User: The target is a (2Fe-2S)-binding protein from Paenibacillaceae.

Target sequence: MLDLKGRKMHKQVESIIGQSILDIALKNDLDWGFSCTRGTCARCRCIVETGREFLAEPSDEEWDRLEEEELEQGYRLACQAIVRTDGTIVAINKPYF

Starting antibody Fv, numbered sequentially along each chain: VH: QVQLVQSGAEVKKPGASVKVSCKASGYNIGMSRIHWVRQAPGQGLEWMGRINPGVDRIKYAPRLQDRVTMTRDTSTSTVYMELSSLRSEDTAVYYCARADLDGDGSIDVWGQGTTVTVSS VL: DVVMTQSPLSLPVTLGQPASISCKSSQSLSGSRRTIHLNWFQQRPGQSPRRLIYKVSNRASGVPDRFSGSGSGTDFTLKISRVEAEDVGVYYCMQSSRLPDTFGQGTRLEIK

Folding the sequences together gives this model.
């Protein structure tokens, strides 16, 4: 299960292995901020409060756009945070602005 | 159009401090890293550090970290670089430069430079 | 610290002829776990630097296609296929793959 909080909306939704947090948020009509889906910007930034271990390792695009300290604290780009295994994930959209 | 506009030239005595401002316009400064780079007369470019104003994270060049302080004021879209205990070898043009986090993440825009002269 | 070594430091070129500038790093930049952040900047006399190439080989917007970048590991090259009068200035490579970020010494391109 994913517990996703967009800008104003909050939903618990089914996990889908192989999809990004952003894909799942948009499929469930959450108001998640984004401008691209390929990690070429940082607008889909989120904090993964629970379940980081169920996501793919940070991509090069994430390392380019997030500080090392942010990644250590669980910040990700939602378009790059691919679900790899089943488990509870809690994520909140946290754009820089 | 993205611009970085820096504060004016400064003349300082050895031992003083200087604080250079860099005001961003045309984009949200929190979507960038701002680098500080200096260039002594007739010399090459020296990286001093960078700040991510969106999360107030700073990486200093180790050679300068004891004397340099970088700060931000997001309400005025401005970052600052302060260099203390000035020496004559700190005479240089000081640049700020943007790396766009809403783009490729590399330096793409430079400020006009601020000349700092340290003389006895 | 990664030391970036440019050669030549002075490059006189005849108009219309090619130019090539080498930039070598003291450590492999391909060994980082991220994209190689090797950039090239041009500084015309009396001006701020401007971006030419980012991430080894990507030409910045507004930069003529006579400029190209290449390289990997420790060896990187900026090429100008046909030098024009407006190309006079100092060229710097910069790496941002390993902290602290470091510049090469610069290569002064002049028309002879």
């Amino acid at each position: 299960m994913l517990d996703l909080k967009g800008r104003k909306m909050h939903k618990q939704v089914e996990s889908i292995i192989g999809q990004s947090i952003l894909d799942i948020a948009l499929k469930n009509d959450l108001d998640w901020g984004f401008s691209c889906t390929r990690g070429t910007c940082a607008r889909c930034r989120c904090i993964v409060e629970t379940g980081r271990e169920f996501l793919a390792e940070p991509s090069d695009e994430e390392w380019d756009r997030l500080e090392e300290e942010e990644l250590e604290q669980g910040y990700r780009l939602a378009c790059q945070a691919i679900v790899r295994t089943d488990g509870t994930i809690v994520a909140i959209n946290k754009p820089y602005f | 159009q993205v611009q970085l506009v820096q504060s004016g030239a400064e003349v300082k005595k050895p031992g003083a401090s200087v604080k250079v401002s860099c005001k961003a316009s045309g984009y949200n400064i929190g979507m960038s890293r701002i680098h500080w780079v200096r260039q002594a007369p007739g010399q090459g470019l020296e990286w001093m550090g960078r700040i991510n104003p969106g999360v107030d994270r700073i990486k200093y060049a180790p050679r300068l970290q004891d004397r340099v302080t970088m700060t931000r004021d997001t309400s005025t879209s401005t970052v600052y670089m302060e260099l203390s205990s000035l020496r004559s070898e700190d005479t240089a043009v000081y640049y700020c430069a943007r790396a766009d986090l809403d783009g490729d993440g590399s330096i793409d825009v430079w400020g006009q430079g601020t000349t700092v002269t340290v003389s006895s | 610290d990664v030391v970036m070594t440019q050669s030549p430091l002075s490059l006189p070129v005849t108009l219309g002829q090619p130019a090539s500038i080498s930039c070598k790093s003291s450590q492999s930049l391909s060994g980082s776990r991220r994209t190689i952040h090797l950039n090239w900047f041009q500084q015309r006399p009396g001006q701020s630097p401007r971006r030419l190439i980012y991430k080894v080989s990507n030409r910045a917007s507004g930069v003529p296609d006579r400029f190209s970048g290449s390289g990997s590991g420790t060896d990187f090259t900026l090429k100008i296929s046909r030098v024009e009068a407006e190309d006079v200035g100092v060229y710097y490579c910069m790496q941002s793959s390993r902290l602290p970020d470091t510049f090469g010494q610069g290569t002064r391109l002049e028309i002879k």

Advisor: All structures and binding effects here are model predictions, so experiments might show something different.

User: Heavy-chain D102, in CDR-H3, forms a salt bridge with target R43. Does the D102L mutant bind more tightly than the starting template?

Advisor: No, it is predicted to bind less tightly, so the template stays. No reliable pose emerges, but leucine cannot pair with arginine's charge, which probably explains the loss.

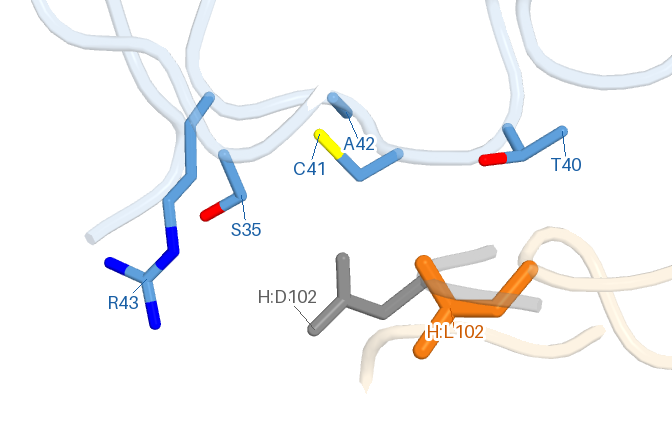
Heavy-chain D102L, with the old side chain gray, the new one orange, and target residues including C41, A42 and R43 blue. The close-ups each come from a single predicted structure, whose polar contacts are dashed; a bond that most other predictions lack is treated as absent in the text.

User: The backbone of heavy-chain G103 hydrogen-bonds to target R65, and light-chain R33 rests on target W63. Do heavy-chain G103K and light-chain R33D make a better binder?

Advisor: No, a poorer one in the prediction, and both are dropped. The binding geometry is uncertain. Lysine might crowd or repel target R65, but the two effects cannot be separated.

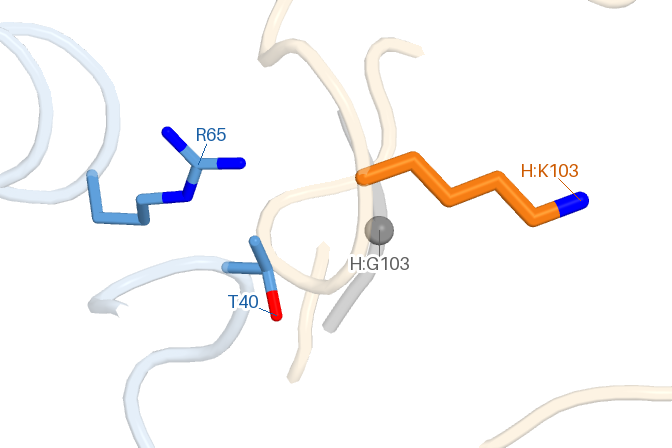
Heavy-chain G103K with target T40 and R65.

User: Heavy-chain G105, in CDR-H3, has no stable target contact. Will the target be bound less tightly after G105V?

Advisor: No, more tightly, as modelled, and this becomes the template. Valine lies against target D64 and R65. The heavy-chain L101 backbone gains a hydrogen bond to target R65, while light-chain K55 loses its salt bridge to target D64. Filling unused space plausibly outweighs that loss.

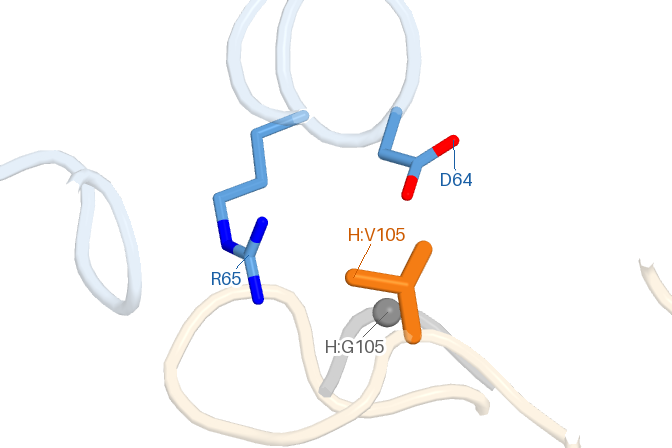
Heavy-chain G105V with target D64 and R65.

User: Heavy-chain R57, in CDR-H2, touches target E67, and the backbone of light-chain R34, in CDR-L1, hydrogen-bonds to target D60. How do heavy-chain R57I and light-chain R34S affect the favorability of binding?

Advisor: It is predicted to rise, and both join the template. Isoleucine contacts target E67 and E69, while serine keeps the backbone bond and adds another hydrogen bond to target D60. Smaller side chains may fit better here, though neither replacement can take sole credit.

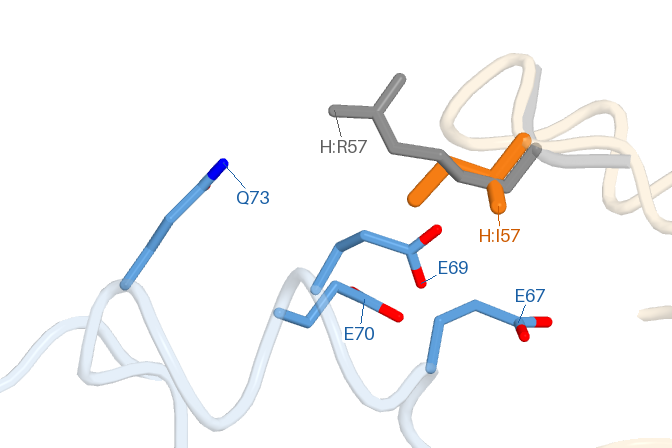
Heavy-chain R57I with target E67, E69 and E70.

User: Heavy-chain M31, in CDR-H1, lies against target A42 and Y96, and light-chain S34 bonds to target D60. Does a mutant with heavy-chain M31D and light-chain S34G bind more tightly?

Advisor: No, predicted binding is about as tight, so the template stays. Aspartate only grazes target R43 and Y96, and glycine keeps just the backbone bond. New hydrogen bonds may compensate, from heavy-chain D102 to the target A42 backbone and from light-chain T35 to target D64.

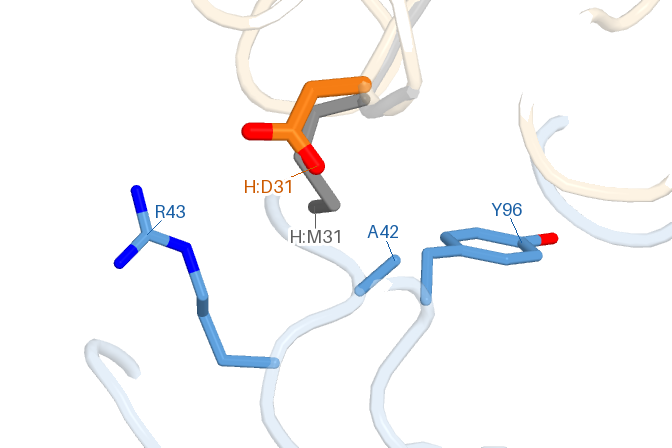
Heavy-chain M31D with target A42, R43 and Y96.

User: Heavy-chain I57 touches target E67 and E69, and heavy-chain L101 touches target R65. Is the mutant with I57L and L101F a better binder?

Advisor: No, it is modelled on par with the template, which stays. Leucine keeps isoleucine's partners. Phenylalanine meets target A42, R65 and Y96, its backbone bonding to that arginine, and heavy-chain M31 reaches target R43. The added contacts bring no evident benefit.

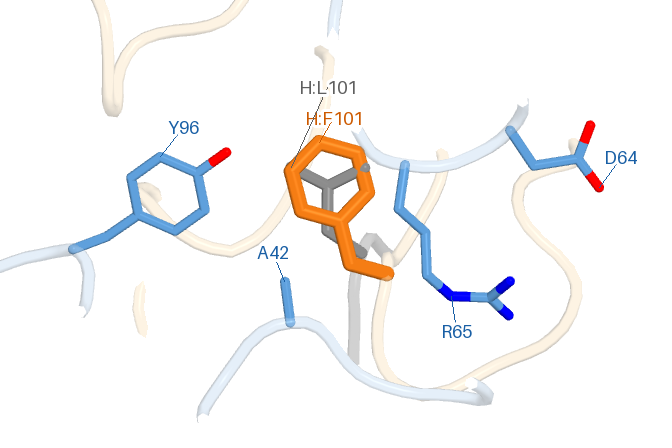
Heavy-chain L101F with target A42, R65 and Y96.

User: Light-chain S34 hydrogen-bonds to target D60 through both backbone and side chain. Will S34T loosen binding?

Advisor: No, binding is expected to be about equally tight, and serine stays. Threonine makes both bonds, presumably because it also carries a hydroxyl.

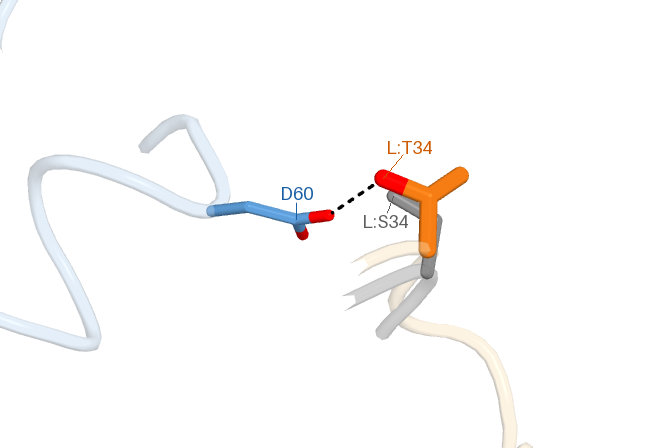
Light-chain S34T with target D60.

User: Heavy-chain I57 contacts target E67 and E69, while heavy-chain D102 lies against target R43 in a salt bridge. How do I57Y and D102Q together affect favorability?

Advisor: It falls in the prediction, so neither is kept. Tyrosine still contacts both glutamates, but glutamine merely brushes target T40 and C41. The lost charge pair is the likely cause, in line with heavy-chain D102L, although tyrosine may contribute.

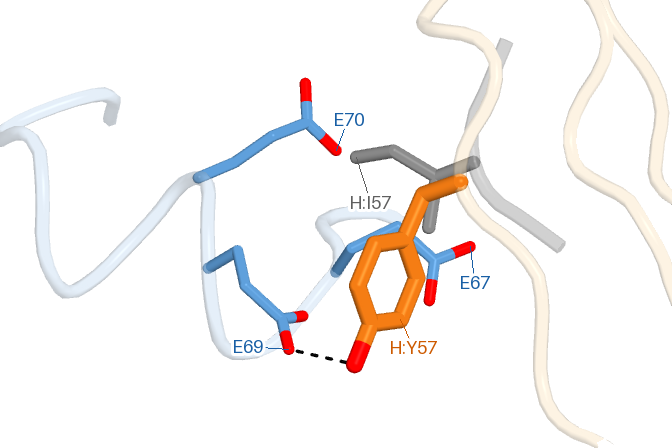
Heavy-chain I57Y with target E67, E69 and E70.

User: Heavy-chain G30 in CDR-H1 and G54 in CDR-H2 hardly reach target Y96 and F97. Does the mutant with G30L and G54A bind more tightly?

Advisor: Yes, tighter binding is predicted, making this the template. Both new side chains settle against target Y96. They probably bury aromatic surface that the glycines leave exposed, though their separate shares are unknown.

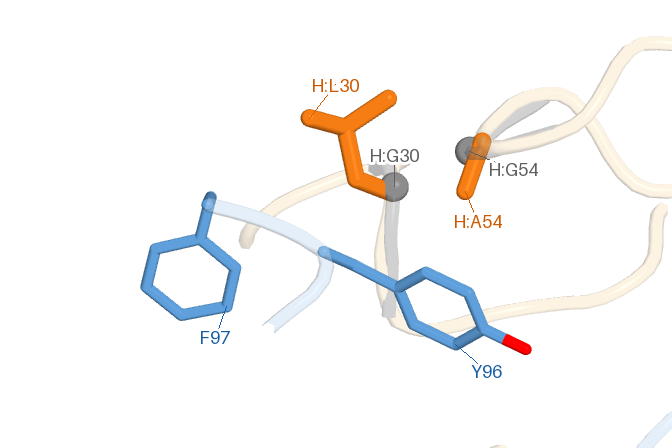
Heavy-chain G30L and G54A with target Y96 and F97.

User: Heavy-chain R50 forms a salt bridge with target E67, and light-chain S34 bonds to target D60. Do heavy-chain R50Y and light-chain S34H give a better binder?

Advisor: No, computed binding is comparable, and the template stays. Tyrosine touches and hydrogen-bonds to target E67, perhaps making up for the salt bridge. Histidine retains only the backbone bond to target D60.

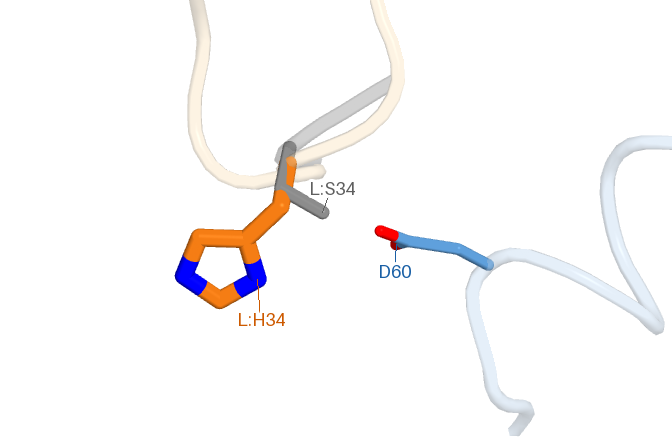
Light-chain S34H with target D60.

User: Light-chain R33 leans on target W63. Will the target be held less tightly after R33V?

Advisor: No, about equally tightly by prediction, and arginine stays. Valine contacts target D60 and W63, suggesting that this position can do without a positive charge.

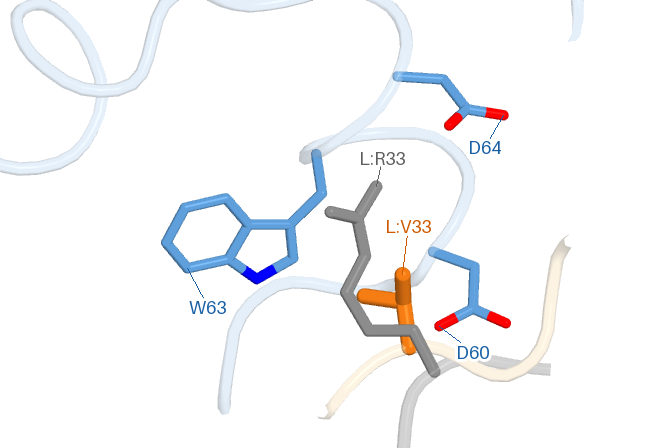
Light-chain R33V with target D60, W63 and D64.

User: Heavy-chain M31 now touches target A42, Y96 and F97. What does M31I do to the favorability of binding?

Advisor: It is essentially unaffected in the model, so methionine stays. Isoleucine keeps only the two aromatic partners, and heavy-chain L30 loses contact with target Y96. A backbone hydrogen bond from heavy-chain L101 to target R65 may offset this.

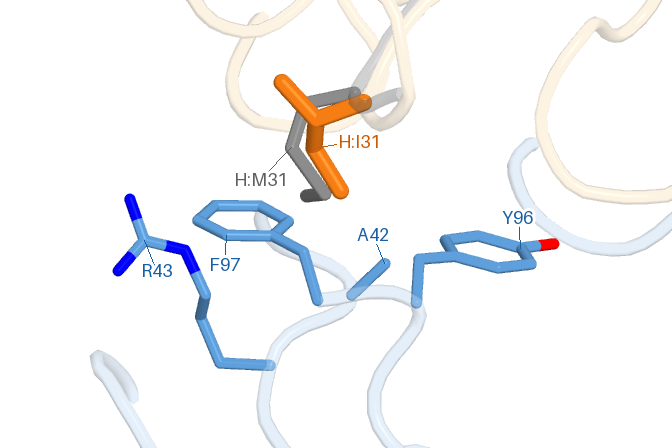
Heavy-chain M31I with target A42, Y96 and F97.

User: Heavy-chain L30 sits against target Y96. Does the L30H mutant bind more tightly?

Advisor: No, about as tightly, as computed, and leucine stays. Histidine rests on target F97 instead, apparently an even trade between aromatic neighbors.

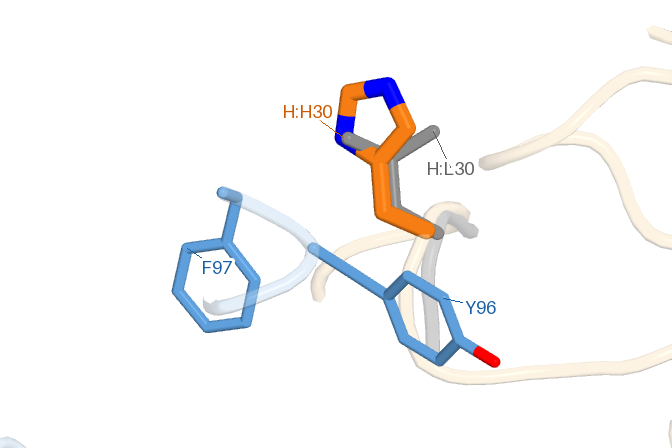
Heavy-chain L30H with target Y96 and F97.

User: Heavy-chain D102 pairs with target R43, and light-chain R33 touches target W63. Is the version with heavy-chain D102E and light-chain R33S a better binder?

Advisor: No, it is predicted to match the template, which stays. Glutamate touches target C41 and preserves the salt bridge, probably the feature that matters. Serine contacts target D60 and hydrogen-bonds to target D64, while light-chain S32 takes over against target W63.

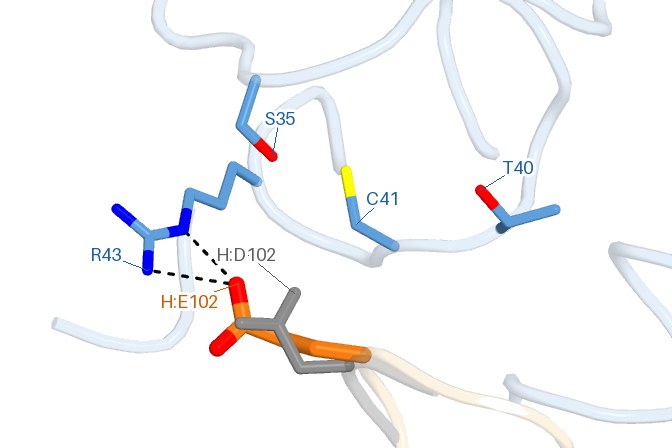
Heavy-chain D102E with target T40, C41 and R43.

User: Heavy-chain D104 only skims target R65. Will D104A weaken binding?

Advisor: No, expected affinity is about the same, and aspartate stays. Alanine also makes scant contact, and the heavy-chain L101 backbone gains a bond to target R65. This acid seems too peripheral to matter much.

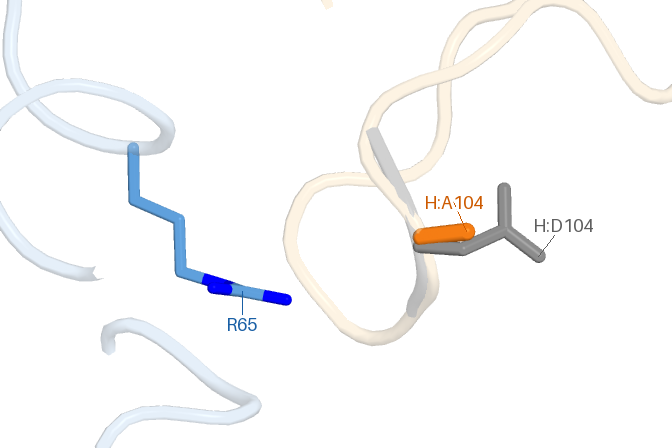
Heavy-chain D104A with target R65.

User: How does heavy-chain M31L affect favorability, given methionine's contacts with target A42, Y96 and F97?

Advisor: The prediction is essentially unchanged, and the template stays. Leucine touches only target F97, so methionine's wider reach appears dispensable.

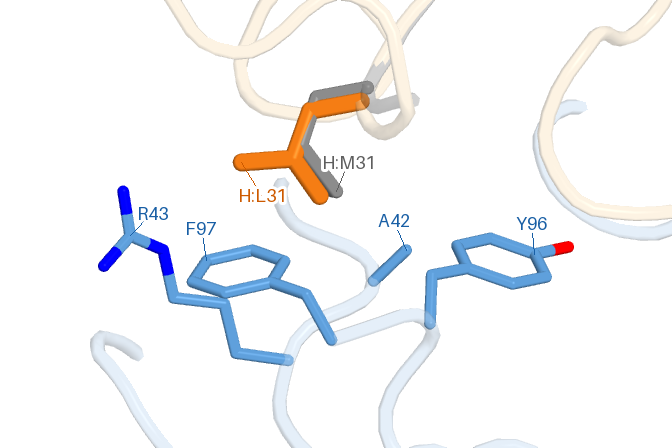
Heavy-chain M31L with target A42, Y96 and F97.

User: Light-chain R33 contacts target W63, and light-chain S34 bonds to target D60. Does the mutant with R33K and S34A bind more tightly?

Advisor: No, modelled binding is similar, so neither is kept. Lysine lies against target D60 and W63, and alanine retains just the backbone bond. Serine's hydroxyl looks optional, although the paired replacement could mask a cost.

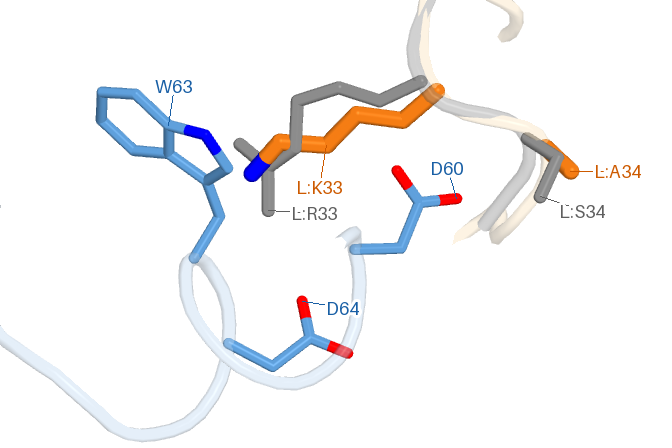
Light-chain R33K and S34A with target D60, W63 and D64.

User: Which design is best overall?

Advisor: It is the template carrying heavy-chain G30L, G54A, R57I and G105V with light-chain R34S, which is predicted to bind far better than the start.

Its sequence: VH: QVQLVQSGAEVKKPGASVKVSCKASGYNILMSRIHWVRQAPGQGLEWMGRINPAVDIIKYAPRLQDRVTMTRDTSTSTVYMELSSLRSEDTAVYYCARADLDGDVSIDVWGQGTTVTVSS VL: DVVMTQSPLSLPVTLGQPASISCKSSQSLSGSRSTIHLNWFQQRPGQSPRRLIYKVSNRASGVPDRFSGSGSGTDFTLKISRVEAEDVGVYYCMQSSRLPDTFGQGTRLEIK

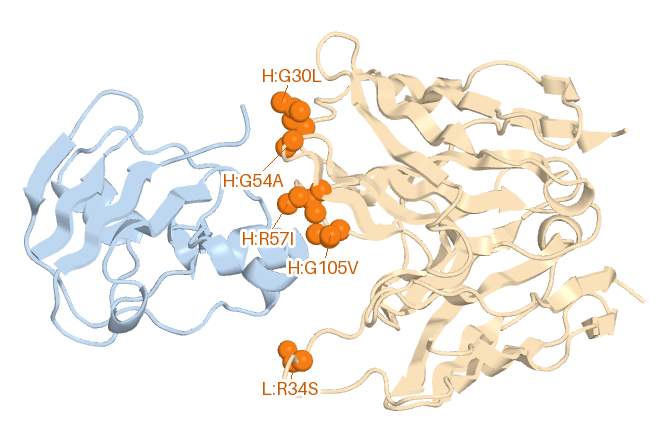
The final complex, with the target pale blue, the binder pale orange and side chains that differ from the start as orange spheres.

User: What does this target want from a binder?

Advisor: The predictions favor an acid at heavy-chain 102, aspartate or glutamate, facing target R43. They also favor nonpolar side chains over glycine at heavy-chain 105, where valine meets target D64 and R65, and at heavy-chain 30 and 54, taken as a pair, beside target Y96. Isoleucine at heavy-chain 57 with serine at light-chain 34 is preferred to the two arginines.

Heavy-chain R33, R50 and N52 engage target E67, heavy-chain K59 pairs with target E69, and light-chain H37 hydrogen-bonds to target D64. That suggests basic or hydrogen-bonding side chains along this acidic stretch, though only position 50 is varied.

Heavy-chain 31 and 104 and light-chain 33 and 34 tolerate other residues without further predicted gain. The predictions argue against removing the charge at heavy-chain 102 and against combining lysine at heavy-chain 103 with aspartate at light-chain 33.